A histidine on a helix of an immunity protein from the Klebsiella/Raoultella group sits where both chains of an antibody Fv meet this target. Around it lie hydrophobic side chains, arginines and aspartates. All structures and outcomes here are computed by a model, not measured in an assay.

Target: MSDIELERFKTMLREESIDDLLTALAYKMPLHRLDPLIIRGRTEHITNSELIESFDRLYKAGILMTGENGQVVKGPKWVEPEFVKTEKYFPHPR

Starting design: VH: QVQLQQSGAELMKPGASVKISCKATGYTLTDYNIAWVKQRPGHGLEWIGEIFARFGIINYNEKFKGKATFTADTSSNTAYMQLSSLTSEDSAVYYCARADLEEHYFEYWGQGTTLTVSS VL: DIQMTQTTSSLSASLGDRVTISCRASQDILGFLNWYQQKPDGTVKLLIYYGSKLQSGVPSRFSGSGSGTDYSLTISNLEQEDIATYFCQQWFGNTMTFGGGTKLEIK

Binder residues are marked HC (heavy chain) or LC (light chain) and numbered sequentially along each chain. Unmarked residues, such as that histidine, His32, belong to the target.

Problem 1. In CDR-H2, HC Phe55 lies against Phe55, Asp56 and Tyr59, and HC Gly56 grazes Thr66 and Gly70. LC Tyr50 rests on Arg40. What follows from HC F55Y, HC G56N and LC Y50W?

Solution. The prediction is about level, so the starting design stays. HC Tyr55 hydrogen-bonds to Asp56, while the other replacements keep the old contacts.

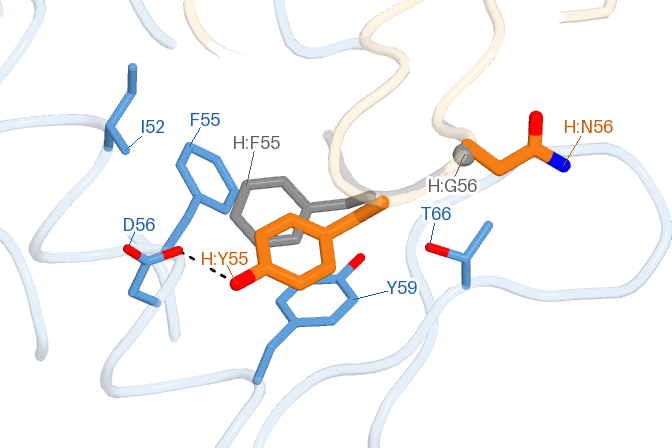
HC F55Y and G56N near Asp56, Tyr59 and Thr66, with old side chains gray, new ones orange and target residues blue. Only one of the repeated predictions is pictured each time, with dashes for its possible hydrogen bonds; a bond that most other predictions lack is treated as absent in the text.

Problem 2. HC Asn59 hydrogen-bonds to His32. How does HC N59S fare alongside HC F55W at the Asp56 and Tyr59 patch?

Solution. A predicted loss follows. HC Trp55 bonds to Asp56 but leaves Phe55, and HC Ser59 loses the His32 bond. The indole's bulk, serine's shorter reach or both may be responsible.

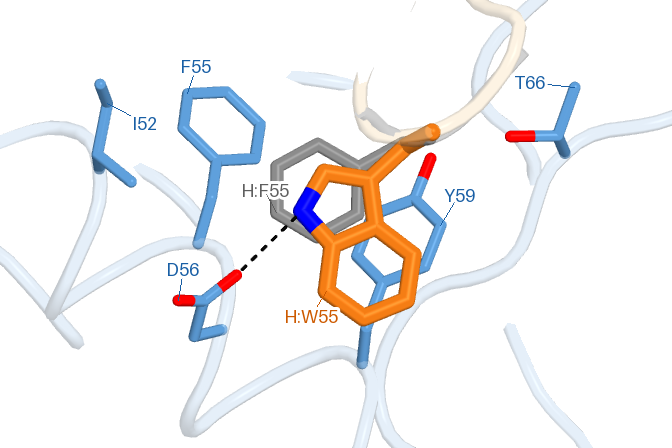
HC F55W beside Phe55, Asp56 and Tyr59.

Problem 3. In CDR-H3, HC Glu102 touches Ile39 and HC Glu103 forms a salt bridge with Arg40. What do HC E102T and E103D do, together with HC F55H beside Asp56?

Solution. They bring a predicted gain and are carried forward. HC His55 hydrogen-bonds to Asp56, HC Thr102 settles against Thr47, Asn48 and Leu51, and HC Asp103 keeps the bridge while adding a backbone hydrogen bond to Asp35. Shorter side chains may seat the loop better, though no edit is isolated.

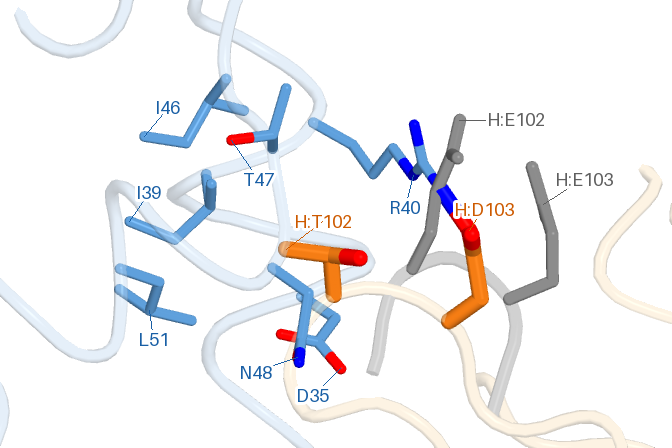
HC E102T and E103D among Asp35, Arg40, Asn48 and Leu51.

Problem 4. HC Arg54 touches Ile52 and pairs with Asp56, while HC Ile58 meets Gly70 backbone to backbone. What is the effect of HC R54K and I58Y?

Solution. Against the best design so far, this is a predicted loss. HC Lys54 keeps the salt bridge, and HC Tyr58 adds contacts with Glu68 and Asn69. Elsewhere HC Ile57 leaves Phe55 and LC Tyr50 leaves Arg40, but the contacts offer no clear explanation.

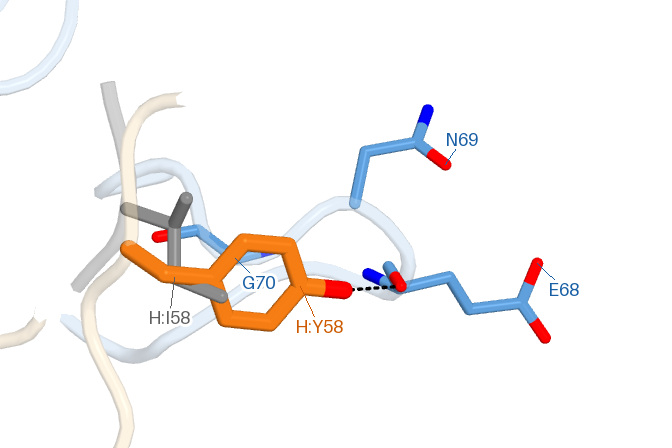
HC I58Y beside Glu68, Asn69 and Gly70.

Problem 5. HC Ile57 now lies on Phe55 and Val72, and HC Asn59 on Pro30. How do HC I57Y and N59D compare?

Solution. Little changes, and neither is kept. HC Tyr57 hydrogen-bonds to the Leu31 backbone and HC Asp59 to His32, perhaps only offsetting packing lost elsewhere.

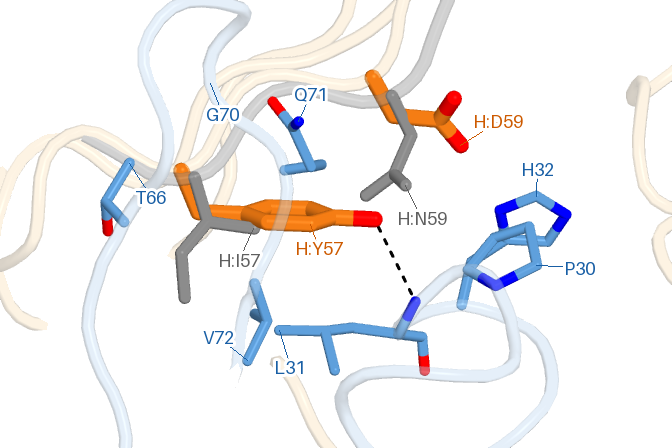
HC I57Y and N59D near Leu31, His32 and Val72.

Problem 6. HC Tyr32 skims Asn48, and HC His104 leans on His32. What comes of HC Y32R and H104L?

Solution. The result is roughly a tie, so both are dropped. HC Arg32 reaches Asn48 and HC Leu104 still covers His32, suggesting that this contact does not require an imidazole.

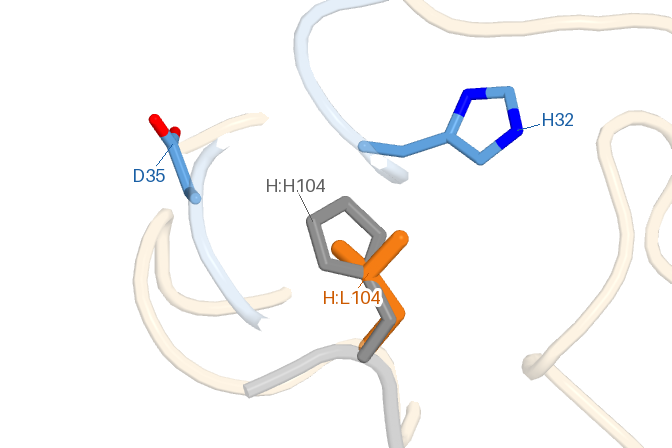
HC H104L beside His32 and Asp35.

Problem 7. HC Phe52 touches Leu31. HC Leu101 contacts Leu31 and Leu51, with a backbone bond to Asn48. Where do HC F52L and L101V lead?

Solution. They lead to a predicted loss. Both new residues contact Ile52 and neither retains Leu31, so the smaller side chains may fill this hydrophobic patch less well.

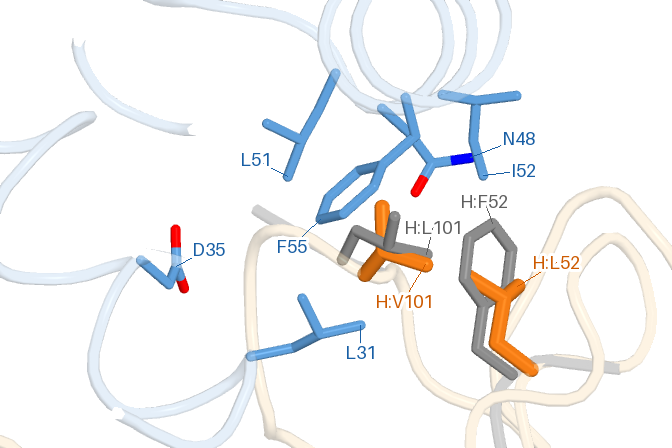
HC L101V and F52L among Leu31, Leu51 and Ile52.

Problem 8. HC Ile58 sits on Gly70, and HC Thr102 on Thr47, Asn48 and Leu51. What happens with HC I58D and T102S?

Solution. The model predicts a loss. HC Asp58 preserves the Gly70 contacts, but HC Ser102 only brushes its neighbors. Losing threonine's methyl may matter, as may the new charge.

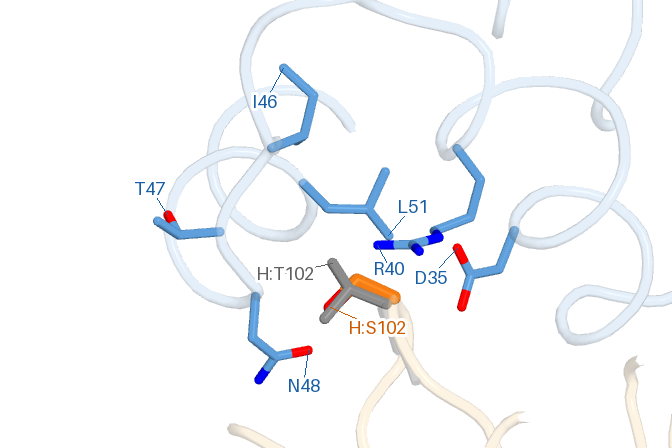
HC T102S near Thr47, Asn48 and Leu51.

Problem 9. HC Leu29 in CDR-H1 has no lasting target contact, whereas LC Met96 in CDR-L3 touches His32. How do HC L29I and LC M96I fare?

Solution. A predicted gain makes this the best design so far. HC Ile29 stays off the target and LC Ile96 stays on His32, which explains little. The effect may be indirect, since HC Phe52 now meets Ile52, HC Asn59 bonds to the Leu31 backbone and LC Phe92 reaches Pro36.

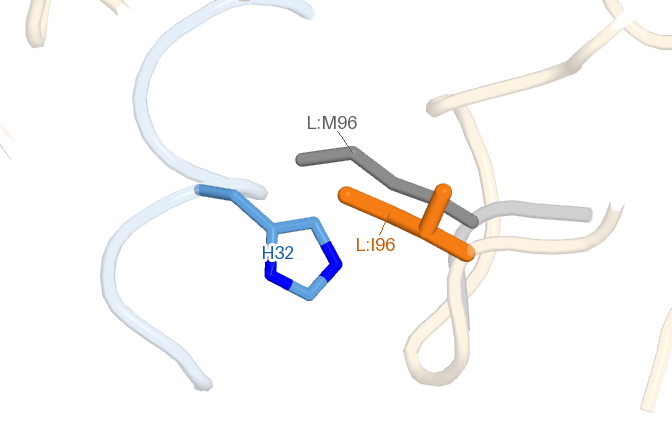
LC M96I beside His32.

Problem 10. HC Asp103 pairs with Arg40 near the like-charged Asp35. LC Phe32 covers Pro36 and Arg40, and LC Phe92 contacts Pro36 and Arg33. What do HC D103E, LC F32R and LC F92W yield?

Solution. The outcome is a predicted loss. LC Trp92 keeps the old contacts and LC Arg32 bonds to the Pro36 backbone, but HC Glu103 makes no salt bridge. Glutamate makes that bridge in the starting design, so the added positive charge near Arg40 may share the blame.

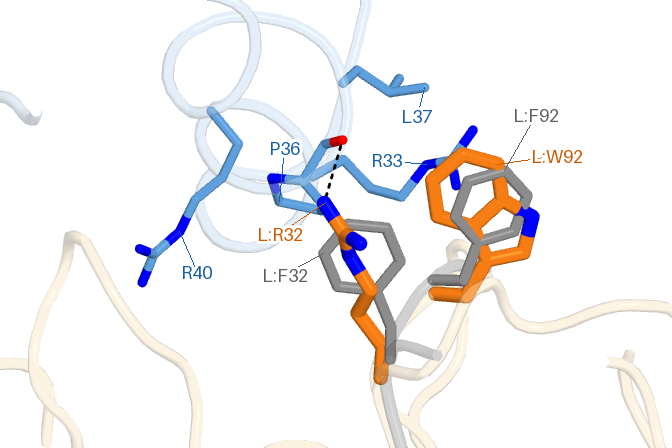
LC F92W and F32R among Arg33, Pro36 and Arg40.

Problem 11. LC Trp91 rests on Pro36, while LC Asn94 touches Pro30 and hydrogen-bonds to His32 and Arg33. What follows from LC W91Y and N94E?

Solution. Both are carried forward on a predicted gain. LC Tyr91 still covers Pro36, and LC Glu94 forms a salt bridge with Arg33. Charge pairing is a plausible cause, though the edits are not tested separately.

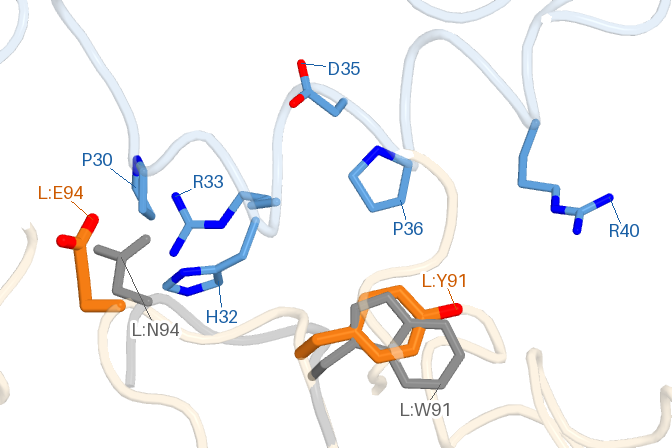
LC N94E and W91Y near Pro30, Arg33 and Pro36.

Problem 12. HC His55 bonds to Asp56, HC Asp100 grazes Asn48, and HC Thr102 now touches Ile39. How do HC H55F, D100T and T102E compare?

Solution. They come out about even and are not kept. HC Phe55 trades the Asp56 hydrogen bond for contact with Phe55, while the others keep their partners. Undoing these parts of design 3 costs little, hinting that HC Asp103 matters more there.

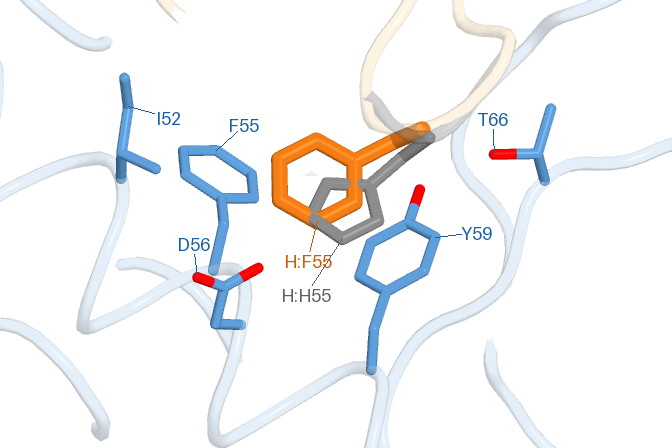
HC H55F beside Phe55, Asp56 and Tyr59.

Problem 13. HC Leu101 nestles among Asn48, Leu51 and Ile52, and LC Gly93 makes a backbone bond to His32. What is the effect of HC L101V and LC G93D?

Solution. The predicted loss is large. HC Val101 gives up Leu51 and Ile52. LC Asp93 keeps the backbone bond, but neighboring LC Glu94 loses its bridge to Arg33. Poorer hydrophobic filling and a disturbed CDR-L3 probably combine.

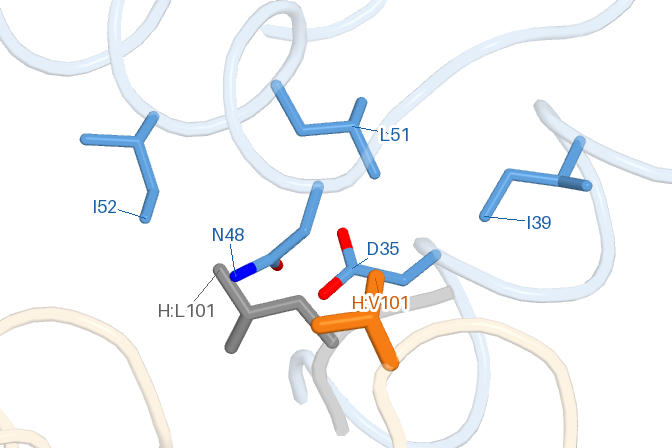
HC L101V among Asn48, Leu51 and Ile52.

Problem 14. HC Phe52 now only brushes Ile52, and LC Tyr91 lies on Pro36. What comes of HC F52W and LC Y91T?

Solution. The prediction hardly moves, and neither is adopted. HC Trp52 reaches Leu31 and Phe55 while LC Thr91 lets go of Pro36, so the effects may cancel.

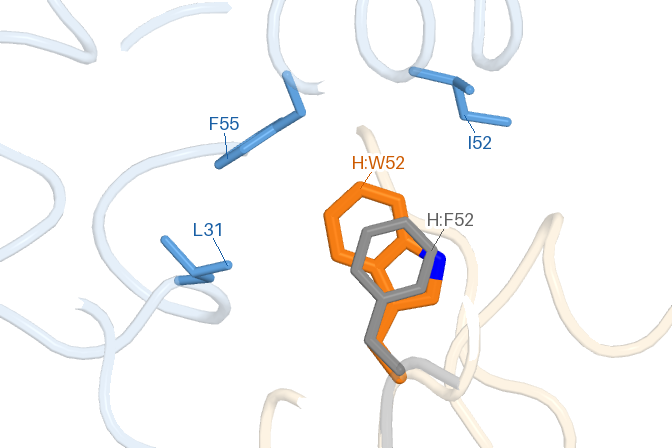
HC F52W near Leu31, Ile52 and Phe55.

Problem 15. HC Thr30 skims Ile52, and HC Asp100 skims Asn48. What happens with HC T30L and D100P?

Solution. Neither gain nor loss is predicted, so the best design so far stands. HC Leu30 makes no stable contact and HC Pro100 remains marginal, as might be expected at the interface rim.

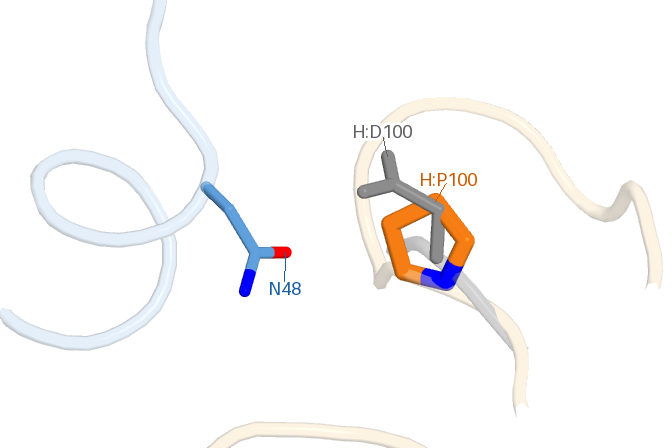
HC D100P beside Asn48.

Problem 16. HC Asn59 now grazes Pro30 and His32, and LC Tyr50 rests on Arg40. How do HC N59S and LC Y50F fare?

Solution. The result is essentially unchanged, and the edits are dropped. HC Ser59 sits clear of the target, and LC Phe50 still meets Arg40, suggesting that the hydroxyl is dispensable.

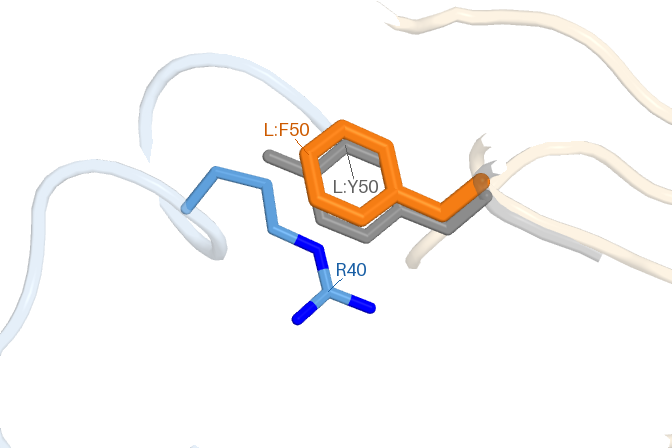
LC Y50F beside Arg40.

The overall best is design 11, a large predicted gain over the start, with a confidently modelled interface. It carries HC L29I, F55H, E102T and E103D, plus LC W91Y, N94E and M96I.

Final design: VH: QVQLQQSGAELMKPGASVKISCKATGYTITDYNIAWVKQRPGHGLEWIGEIFARHGIINYNEKFKGKATFTADTSSNTAYMQLSSLTSEDSAVYYCARADLTDHYFEYWGQGTTLTVSS VL: DIQMTQTTSSLSASLGDRVTISCRASQDILGFLNWYQQKPDGTVKLLIYYGSKLQSGVPSRFSGSGSGTDYSLTISNLEQEDIATYFCQQYFGETITFGGGTKLEIK

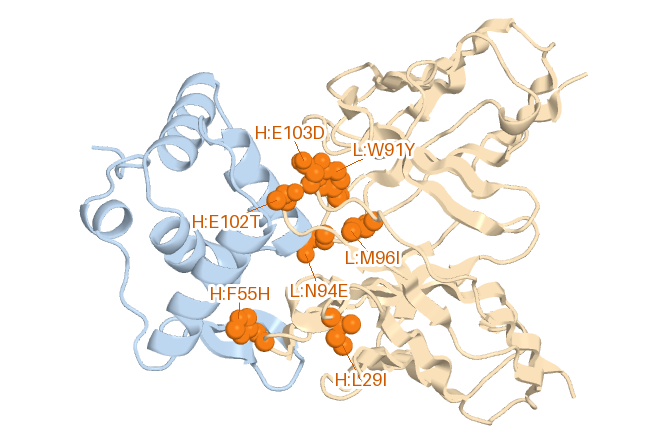
The final complex, with the target pale blue, the binder pale orange and side chains that differ from the start as orange spheres.

The predictions favor a binder that answers this target's charges: HC Arg54 for Asp56, HC Asp103 for Arg40 and LC Glu94 for Arg33. They also favor nonpolar packing, with HC Leu101 on Leu51 and Ile52, HC Ile57 on Leu31 and Val72, and an aromatic LC Phe32 over Pro36. HC Trp47, HC His104 and LC Ile96 surround His32, while HC Ile58 and CDR-L3 supply backbone hydrogen bonds. Histidine, phenylalanine and tyrosine all appear to suit HC position 55.

The warnings are less certain, because every edit comes with others. The predictions argue most against valine at HC 101, especially with aspartate replacing LC Gly93. Arginine at LC 32, tryptophan at HC 55, serine at HC 102 and replacements of HC Arg54 or HC Ile58 also accompany predicted losses.